Researcher: The target is Stage II sporulation protein P from Sporosarcina.

Target sequence: MMQKTWKTESLRFVKMVFDIHRDSIARKDSTFIANGKEYAKVALIVSRTSKNYDENVDFAELLHAKIEQKYPGISRGVIVKNGKAQSTYNQDLIGESVLMNIGGIDNTLEEEFRAADILATIIKEIIETN

Starting nanobody sequence: QVQLQESGGGLVQAGGSLRLSCAASGSTDGIYGTGWYRQAPGKEREFVAAIAKLGRIVYRDSVKGRFTISRDNAKNTVYLQMNSLKPEDTAVYYCAANVPRSGRRSTYWGQGTQVTVSS

Folding the sequences together gives this model.
């Protein structure tokens, strides 16, 4: 598995961490249509028990707002999990960390890739304006 | 469980200013994001500005430099100062508050306040 090093690697090597998963919801709740194209919806998941919970939620709300600005309707917003899971462990380590559920069990890879491309664009903008 | 009341809308000439207020009541401790959206007749609702609990702010590109969002935590009120208003800013402005919840999220909306900018 190849790893990529972020170009902002100075003394703060890791600034943001994103964990990517698929939700277990039906297509009707996980699909957004814009300009004749179908996109998987994105949910921003934060663990309530994270040591950095307030910072994780603050970062997730920023990301949600940026998504809403550019692609209104694709973000399901910030959703809290009550328990700890392996997939949210990075939230205990870094304040600018969020788990992103891209689509559900019935979304196609193409729909998920379209959503991921949108997220990559928005994350790039956040990095460039920090 | 959260009620939002907008105020401050009205009629103003182009170049003028208005200040919108969004007062939150009820169970406000769970609010992690508060923002403004607007909807002009026949158009989709669009994002205007938001402020997160720790103070990070996002603006729609077309309002940057003209609009300022701010918050008074003692009053549970979020403000939108709108300067250099243009006719294209004419819309009903809605306040929205996001409450992240276990397994879901709740978004609460105000009733809306009309902003009309005449040329």
């Amino acid at each position: 598995m190849m790893q990529k090093t972020w170009k902002t690697e100075s003394l703060r090597f890791v600034k943001m961490v994103f964990d990517i998963h698929r939700d277990s919801i039906a297509r009707k709740d996980s699909t957004f249509i814009a300009n004749g194209k179908e996109y998987a919806k994105v949910a921003l998941i934060v663990s309530r028990t994270s040591k950095n919970y307030d910072e994780n939620v603050d970062f997730a709300e920023l990301l949600h707002a940026k998504i809403e600005q550019k692609y209104p309707g694709i973000s399901r917003g910030v959703i809290v999990k009550n328990g700890k899971a392996q997939s949210t462990y990075n939230q205990d380590l870094i304040g600018e960390s969020v788990l992103m559920n891209i689509g559900g069990i019935d979304n196609t890879l193409e729909e998920e890739f379209r959503a991921a491309d949108i997220l990559a664009t928005i994350i790039k903008e956040i990095i460039e304006t920090n | 469980q959260v009620q939002l009341q907008e105020s401050g809308g009205g009629l103003v000439q182009a170049g003028g200013s208005l200040r919108l207020s969004c007062a939150a009541s009820g169970s406000t401790d769970g609010i992690y994001g508060t923002g403004w959206y607007r909807q002009a007749p026949g158009k989709e609702r669009e994002f205007v500005a938001a402020i997160a609990k720790l103070g990070r702010i996002v603006y729609r590109d077309s309002v940057k430099g003209r609009f300022t969002i701010s918050r008074d935590n003692a009053k549970n009120t979020v403000y939108l100062q709108m300067n250099s208003l243009k006719p294209e800013d004419t819309a009903v402005y809605y306040c929205a508050a996001n409450v992240p919840r276990s397994g879901r999220r709740s978004t609460y909306w105000g009733q809306g306040t009309q902003v009309t900018v005449s040329s």

Modeller: All structures and outcomes here are computed predictions, untested by experiment.

Researcher: The binder's Pro100, in CDR3, rests against target Val78 and Val80. Is P100M a good or bad idea for binding?

Modeller: Bad idea; predicted binding drops sharply. No reliable pose emerges, so contacts can't explain it, though proline's rigidity may hold the loop in shape.

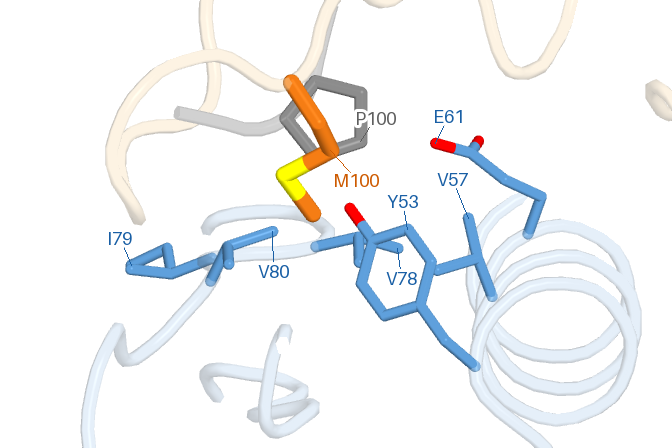
P100M laid onto the parent's pose near target Val78 and Val80, with the old side chain gray, the new one orange and target residues blue. Each close-up shows one of several predicted models, with close polar atoms joined by dashes; the text goes by what most predictions agree on, which may be fewer bonds.

Researcher: Leu54 in CDR2 touches target Asp54, Glu55 and Asp58, and its backbone hydrogen-bonds to Asp58. Can L54N be regarded as beneficial?

Modeller: No, it is predicted to be detrimental. The variant's placement is uncertain, so lost nonpolar packing is only a possible cause.

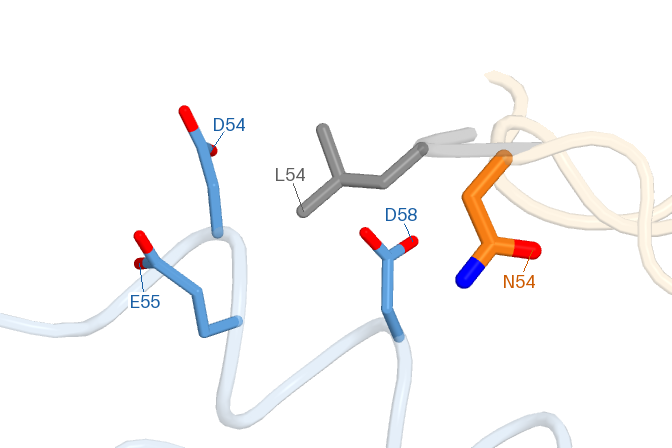
L54N beside target Asp54, Glu55 and Asp58.

Researcher: Ser102 in CDR3 hydrogen-bonds to target Asn82. What happens to affinity with S102I?

Modeller: Predicted affinity rises, and this variant becomes the parent. Ile102 lies against target Val80 and Asn82, while binder Arg56 gains contact with target Phe59. Covering the valine probably outweighs the lost hydrogen bond.

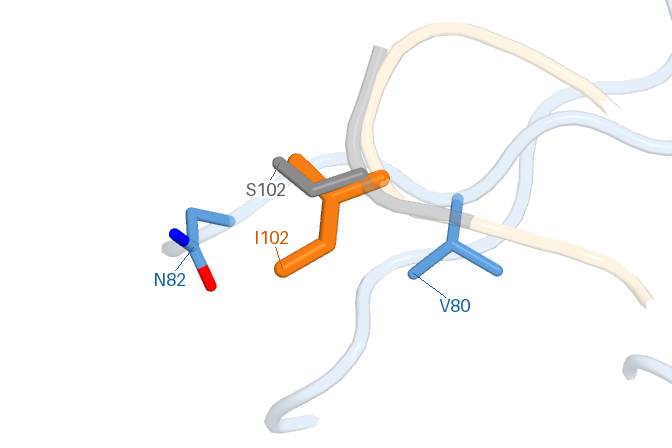
S102I beside target Val80 and Asn82.

Researcher: Arg56 in CDR2 forms salt bridges with target Asp58 and Glu96 and touches Phe59 and Leu62. Would R56L bind better or worse than the parent?

Modeller: Worse, by prediction. Leu56 touches target Asp58 and Leu62, but both salt bridges disappear. Extra packing by binder Ala52 and Leu54 apparently can't replace a positive charge between two acids, so Arg56 stays.

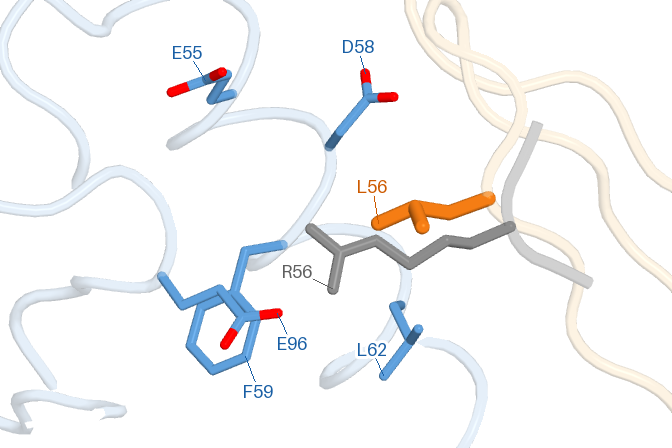
R56L among target Asp58, Phe59, Leu62 and Glu96.

Researcher: Ala52 in CDR2 only grazes target Asp58. What's the verdict on A52L?

Modeller: Favourable: modelled binding improves, and the mutation is kept. Leu52 reaches target Glu61 and Leu62, likely filling space that alanine leaves against the helix. The gain comes although binder Lys53 loses its backbone hydrogen bond to target Asp58, and binder Arg56 its contact with target Phe59.

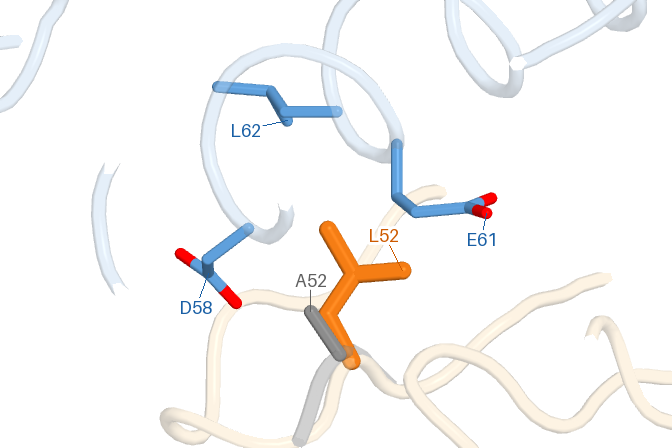
A52L beside target Asp58, Glu61 and Leu62.

Researcher: Binder Leu52 touches target Glu61 and Leu62, while Arg105 in CDR3 hydrogen-bonds to target His64 and lies against it and Gly77. How should L52I+R105Y rank against the parent?

Modeller: Above it in predicted binding, so both mutations carry forward. Ile52 adds contact with target Asp58. Tyr105 hydrogen-bonds to target Glu61 and fits against it, His64, Gly77 and Val78, while binder Asn98 lets go of that glutamate. The ring may suit this patch between helix and strand, but this pair alone can't show which mutation matters.

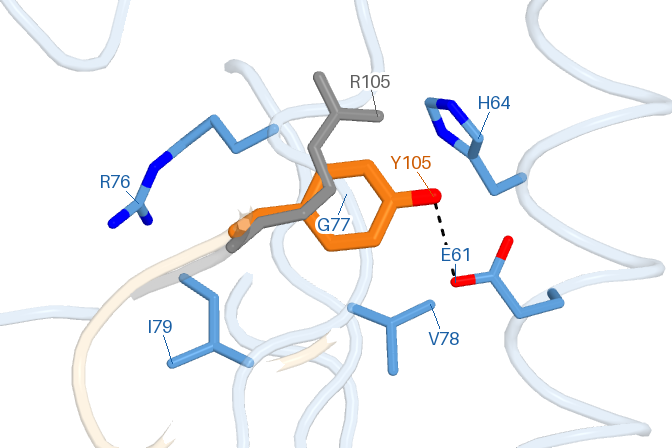
R105Y among target Glu61, His64, Gly77 and Val78.

Researcher: The backbone of Tyr59 in CDR2 hydrogen-bonds to target Gln69. Y59T: good idea or bad?

Modeller: Neither, really. Computed binding holds steady, and the parent stays. Threonine keeps the same backbone bond, which probably explains why the side chain matters little.

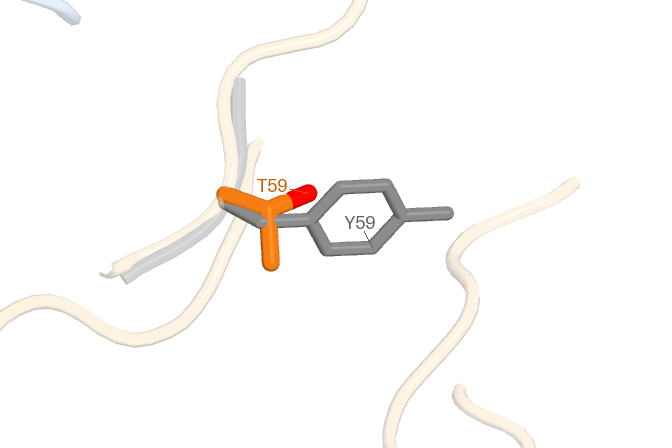
Y59T, with no target residue close enough to be drawn.

Researcher: Tyr32 in CDR1 hydrogen-bonds to target Asp54 and touches Val57 and Glu61. Binder Tyr105 spans target Glu61, His64, Gly77 and Val78. Is Y32R+Y105A beneficial?

Modeller: No, it is predicted to be inconsequential, and neither mutation is kept. Arg32 forms a salt bridge with target Asp54 and still touches Val57 and Glu61. Ala105 reaches only target Gly77, while binder Asn98 regains its hydrogen bond to target Glu61. Gains may offset losses, or the ring at 105 may be dispensable.

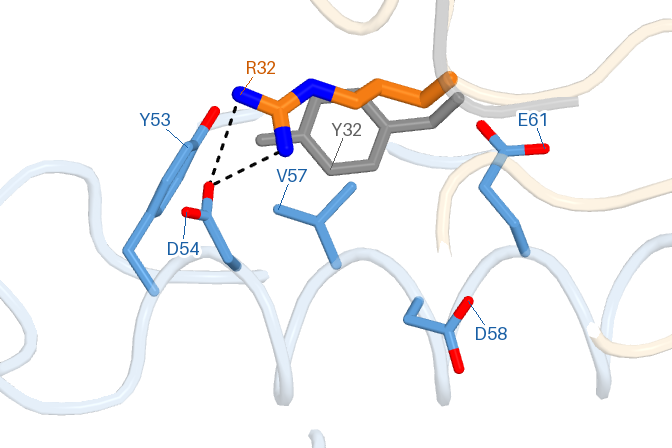
Y32R near target Asp54, Val57 and Glu61.

Researcher: Binder Ile52 sits against target Asp58, Glu61 and Leu62. What happens to affinity when I52R is introduced?

Modeller: Predicted affinity falls, so isoleucine stays. Arg52 makes a salt bridge and a hydrogen bond with target Asp58. However, binder Tyr37 and Leu54 lose their hydrogen bonds to target Glu68 and Asp58, and binder Arg56 leaves target Leu62. The long, charged side chain seems to disturb more than it adds.

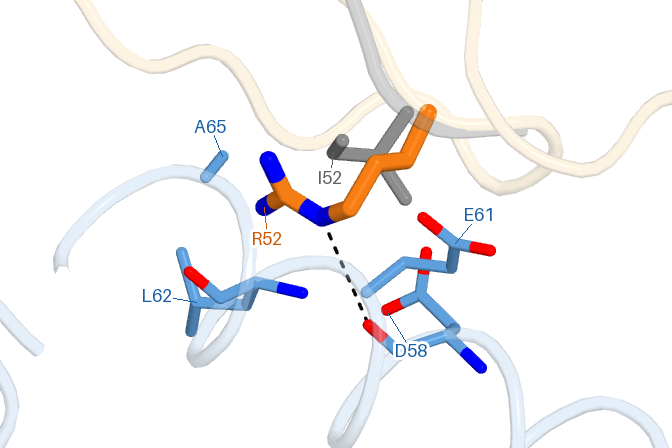
I52R among target Asp58, Glu61, Leu62 and Ala65.

Researcher: Binder Tyr32 has its hydrogen bond to target Asp54 and its contacts with Val57 and Glu61. Would Y32H bind better or worse than the parent?

Modeller: Neither; the prediction is about the same, and tyrosine stays. His32 keeps target Val57 and Glu61 but loses Asp54, suggesting that hydrogen bond contributes little.

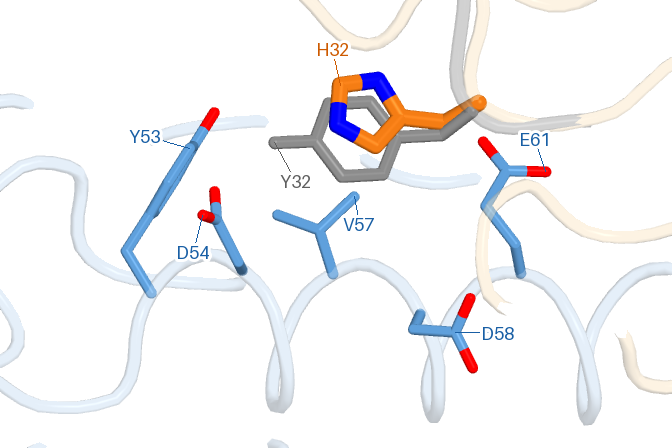
Y32H near target Asp54, Val57 and Glu61.

Researcher: What's the verdict on I52L, given that the binder's isoleucine touches target Asp58, Glu61 and Leu62?

Modeller: Neutral. Predicted binding is unchanged, as is the parent. Leucine gives up target Asp58 at no evident cost. Because this undoes half of L52I+R105Y, it points to R105Y as the source of that gain.

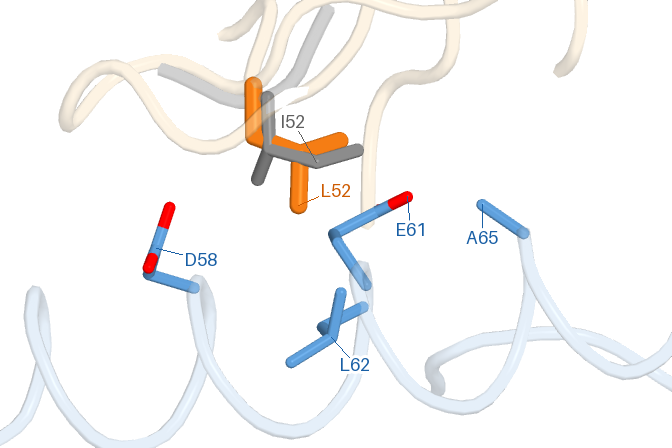
I52L among target Asp58, Glu61, Leu62 and Ala65.

Researcher: Starting from those same Ile52 contacts, how should I52M rank?

Modeller: Level with the parent in modelled binding, so it isn't adopted. Met52 keeps those contacts and also reaches target Ala65. Once a sizeable nonpolar residue fills this space, extra reach apparently adds little.

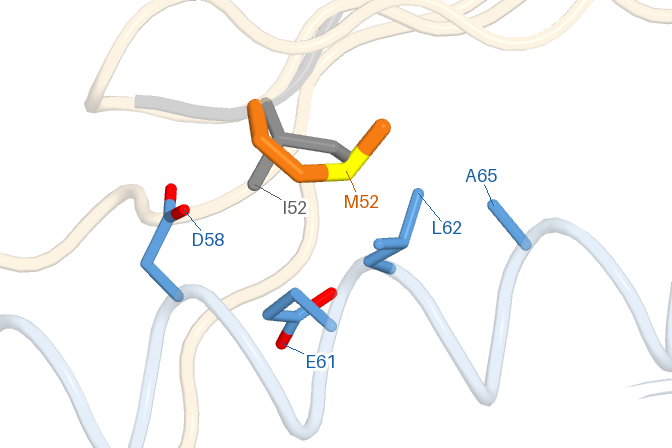
I52M among target Asp58, Glu61, Leu62 and Ala65.

Researcher: Gly30 in CDR1 has no lasting contact with the target, and Arg101 in CDR3 pairs backbone to backbone with target Val80. Is G30R+R101L a good or bad idea?

Modeller: Neither; expected binding holds steady, and the parent stands. Arg30 finds no stable partner, and Leu101 keeps the backbone hydrogen bond. Neither side chain seems to contribute much.

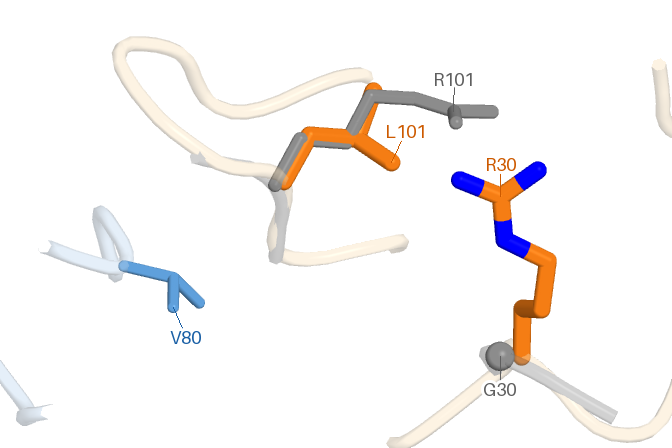
G30R+R101L, shown with target Val80.

Researcher: Binder Tyr105 hydrogen-bonds to target Glu61 and touches His64, Gly77 and Val78. Can Y105W be regarded as beneficial?

Modeller: No, it is detrimental in the predictions, so tyrosine stays. Trp105 contacts target His64, Arg76, Gly77 and Val78, leaving Glu61 to binder Asn98. Ala105 also lacks that hydrogen bond, with no net loss in its paired variant, so tryptophan's bulk may be the problem.

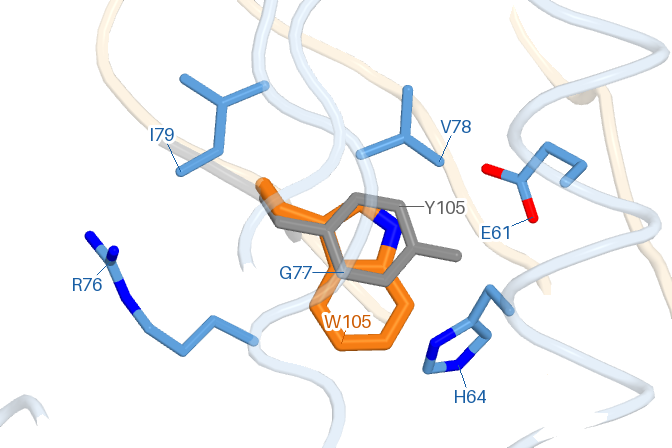
Y105W among target Glu61, His64, Arg76, Gly77 and Val78.

Researcher: What happens to affinity with Y32V, which replaces the binder's ring against target Asp54, Val57 and Glu61?

Modeller: Predicted affinity holds steady, and the parent is retained. Val32 loses target Asp54 but still touches Val57 and Glu61, as every residue tried here does. An aromatic ring appears unnecessary.

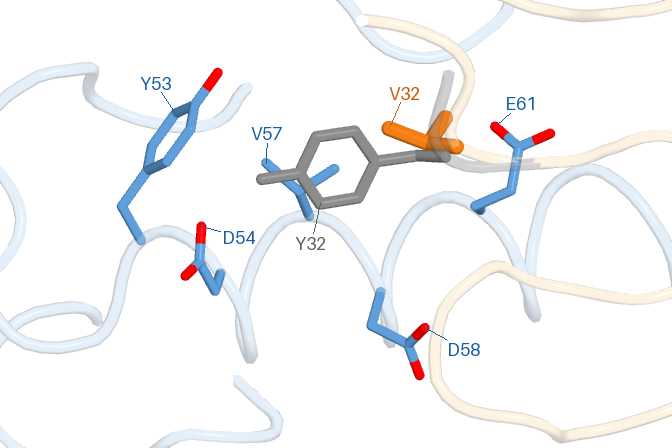
Y32V near target Asp54, Val57 and Glu61.

Researcher: Gly103 in CDR3 makes a backbone hydrogen bond with target Val80. Would G103A bind better or worse than the parent?

Modeller: About the same, as computed, so glycine stays. Ala103 preserves the bond, and there seems to be room for its methyl group.

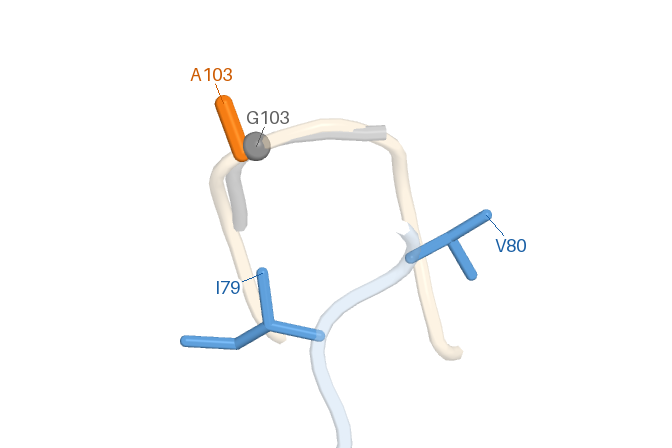
G103A beside target Ile79 and Val80.

Researcher: Which design ranks best overall?

Modeller: The one carrying A52I+S102I+R105Y relative to the start. It is predicted to bind far better than the starting nanobody, with a confidently modelled interface.

Its sequence: QVQLQESGGGLVQAGGSLRLSCAASGSTDGIYGTGWYRQAPGKEREFVAAIIKLGRIVYRDSVKGRFTISRDNAKNTVYLQMNSLKPEDTAVYYCAANVPRIGRYSTYWGQGTQVTVSS

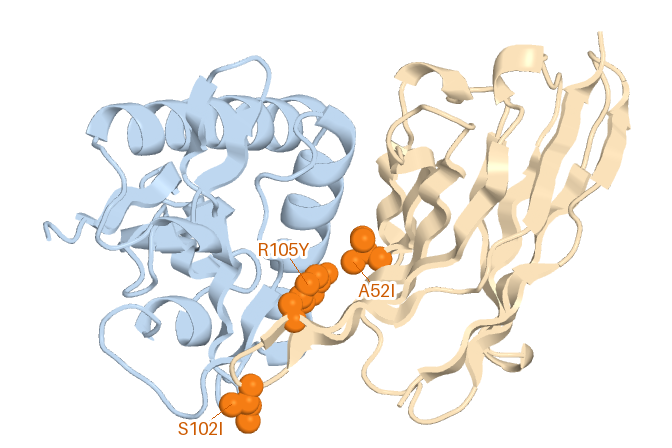
The whole final complex, with the target pale blue, the binder pale orange and side chains that differ from the start as orange spheres.

Researcher: What does this target want from a binder?

Modeller: The predictions favor a binder that holds the target's acidic helix with CDR2 and its nearby strand with CDR3. In CDR2, they favor isoleucine, leucine or methionine at 52 against target Glu61 and Leu62, leucine at 54, and arginine at 56 bridging target Asp58 and Glu96.

In CDR3, they favor proline at 100, nonpolar isoleucine at 102, and backbone hydrogen bonds from 101 and 103 to target Val80. Tyrosine at 105 outranks arginine and tryptophan, although alanine is tolerated alongside Y32R. Binder positions 30, 32, 59, 101 and 103 accept the substitutions tried.

They disfavor methionine at 100 most strongly, along with asparagine at 54, leucine at 56, and alanine or arginine at 52. Even on this acidic surface, a positive charge is predicted to help only where it appears to fit without displacing neighbouring contacts.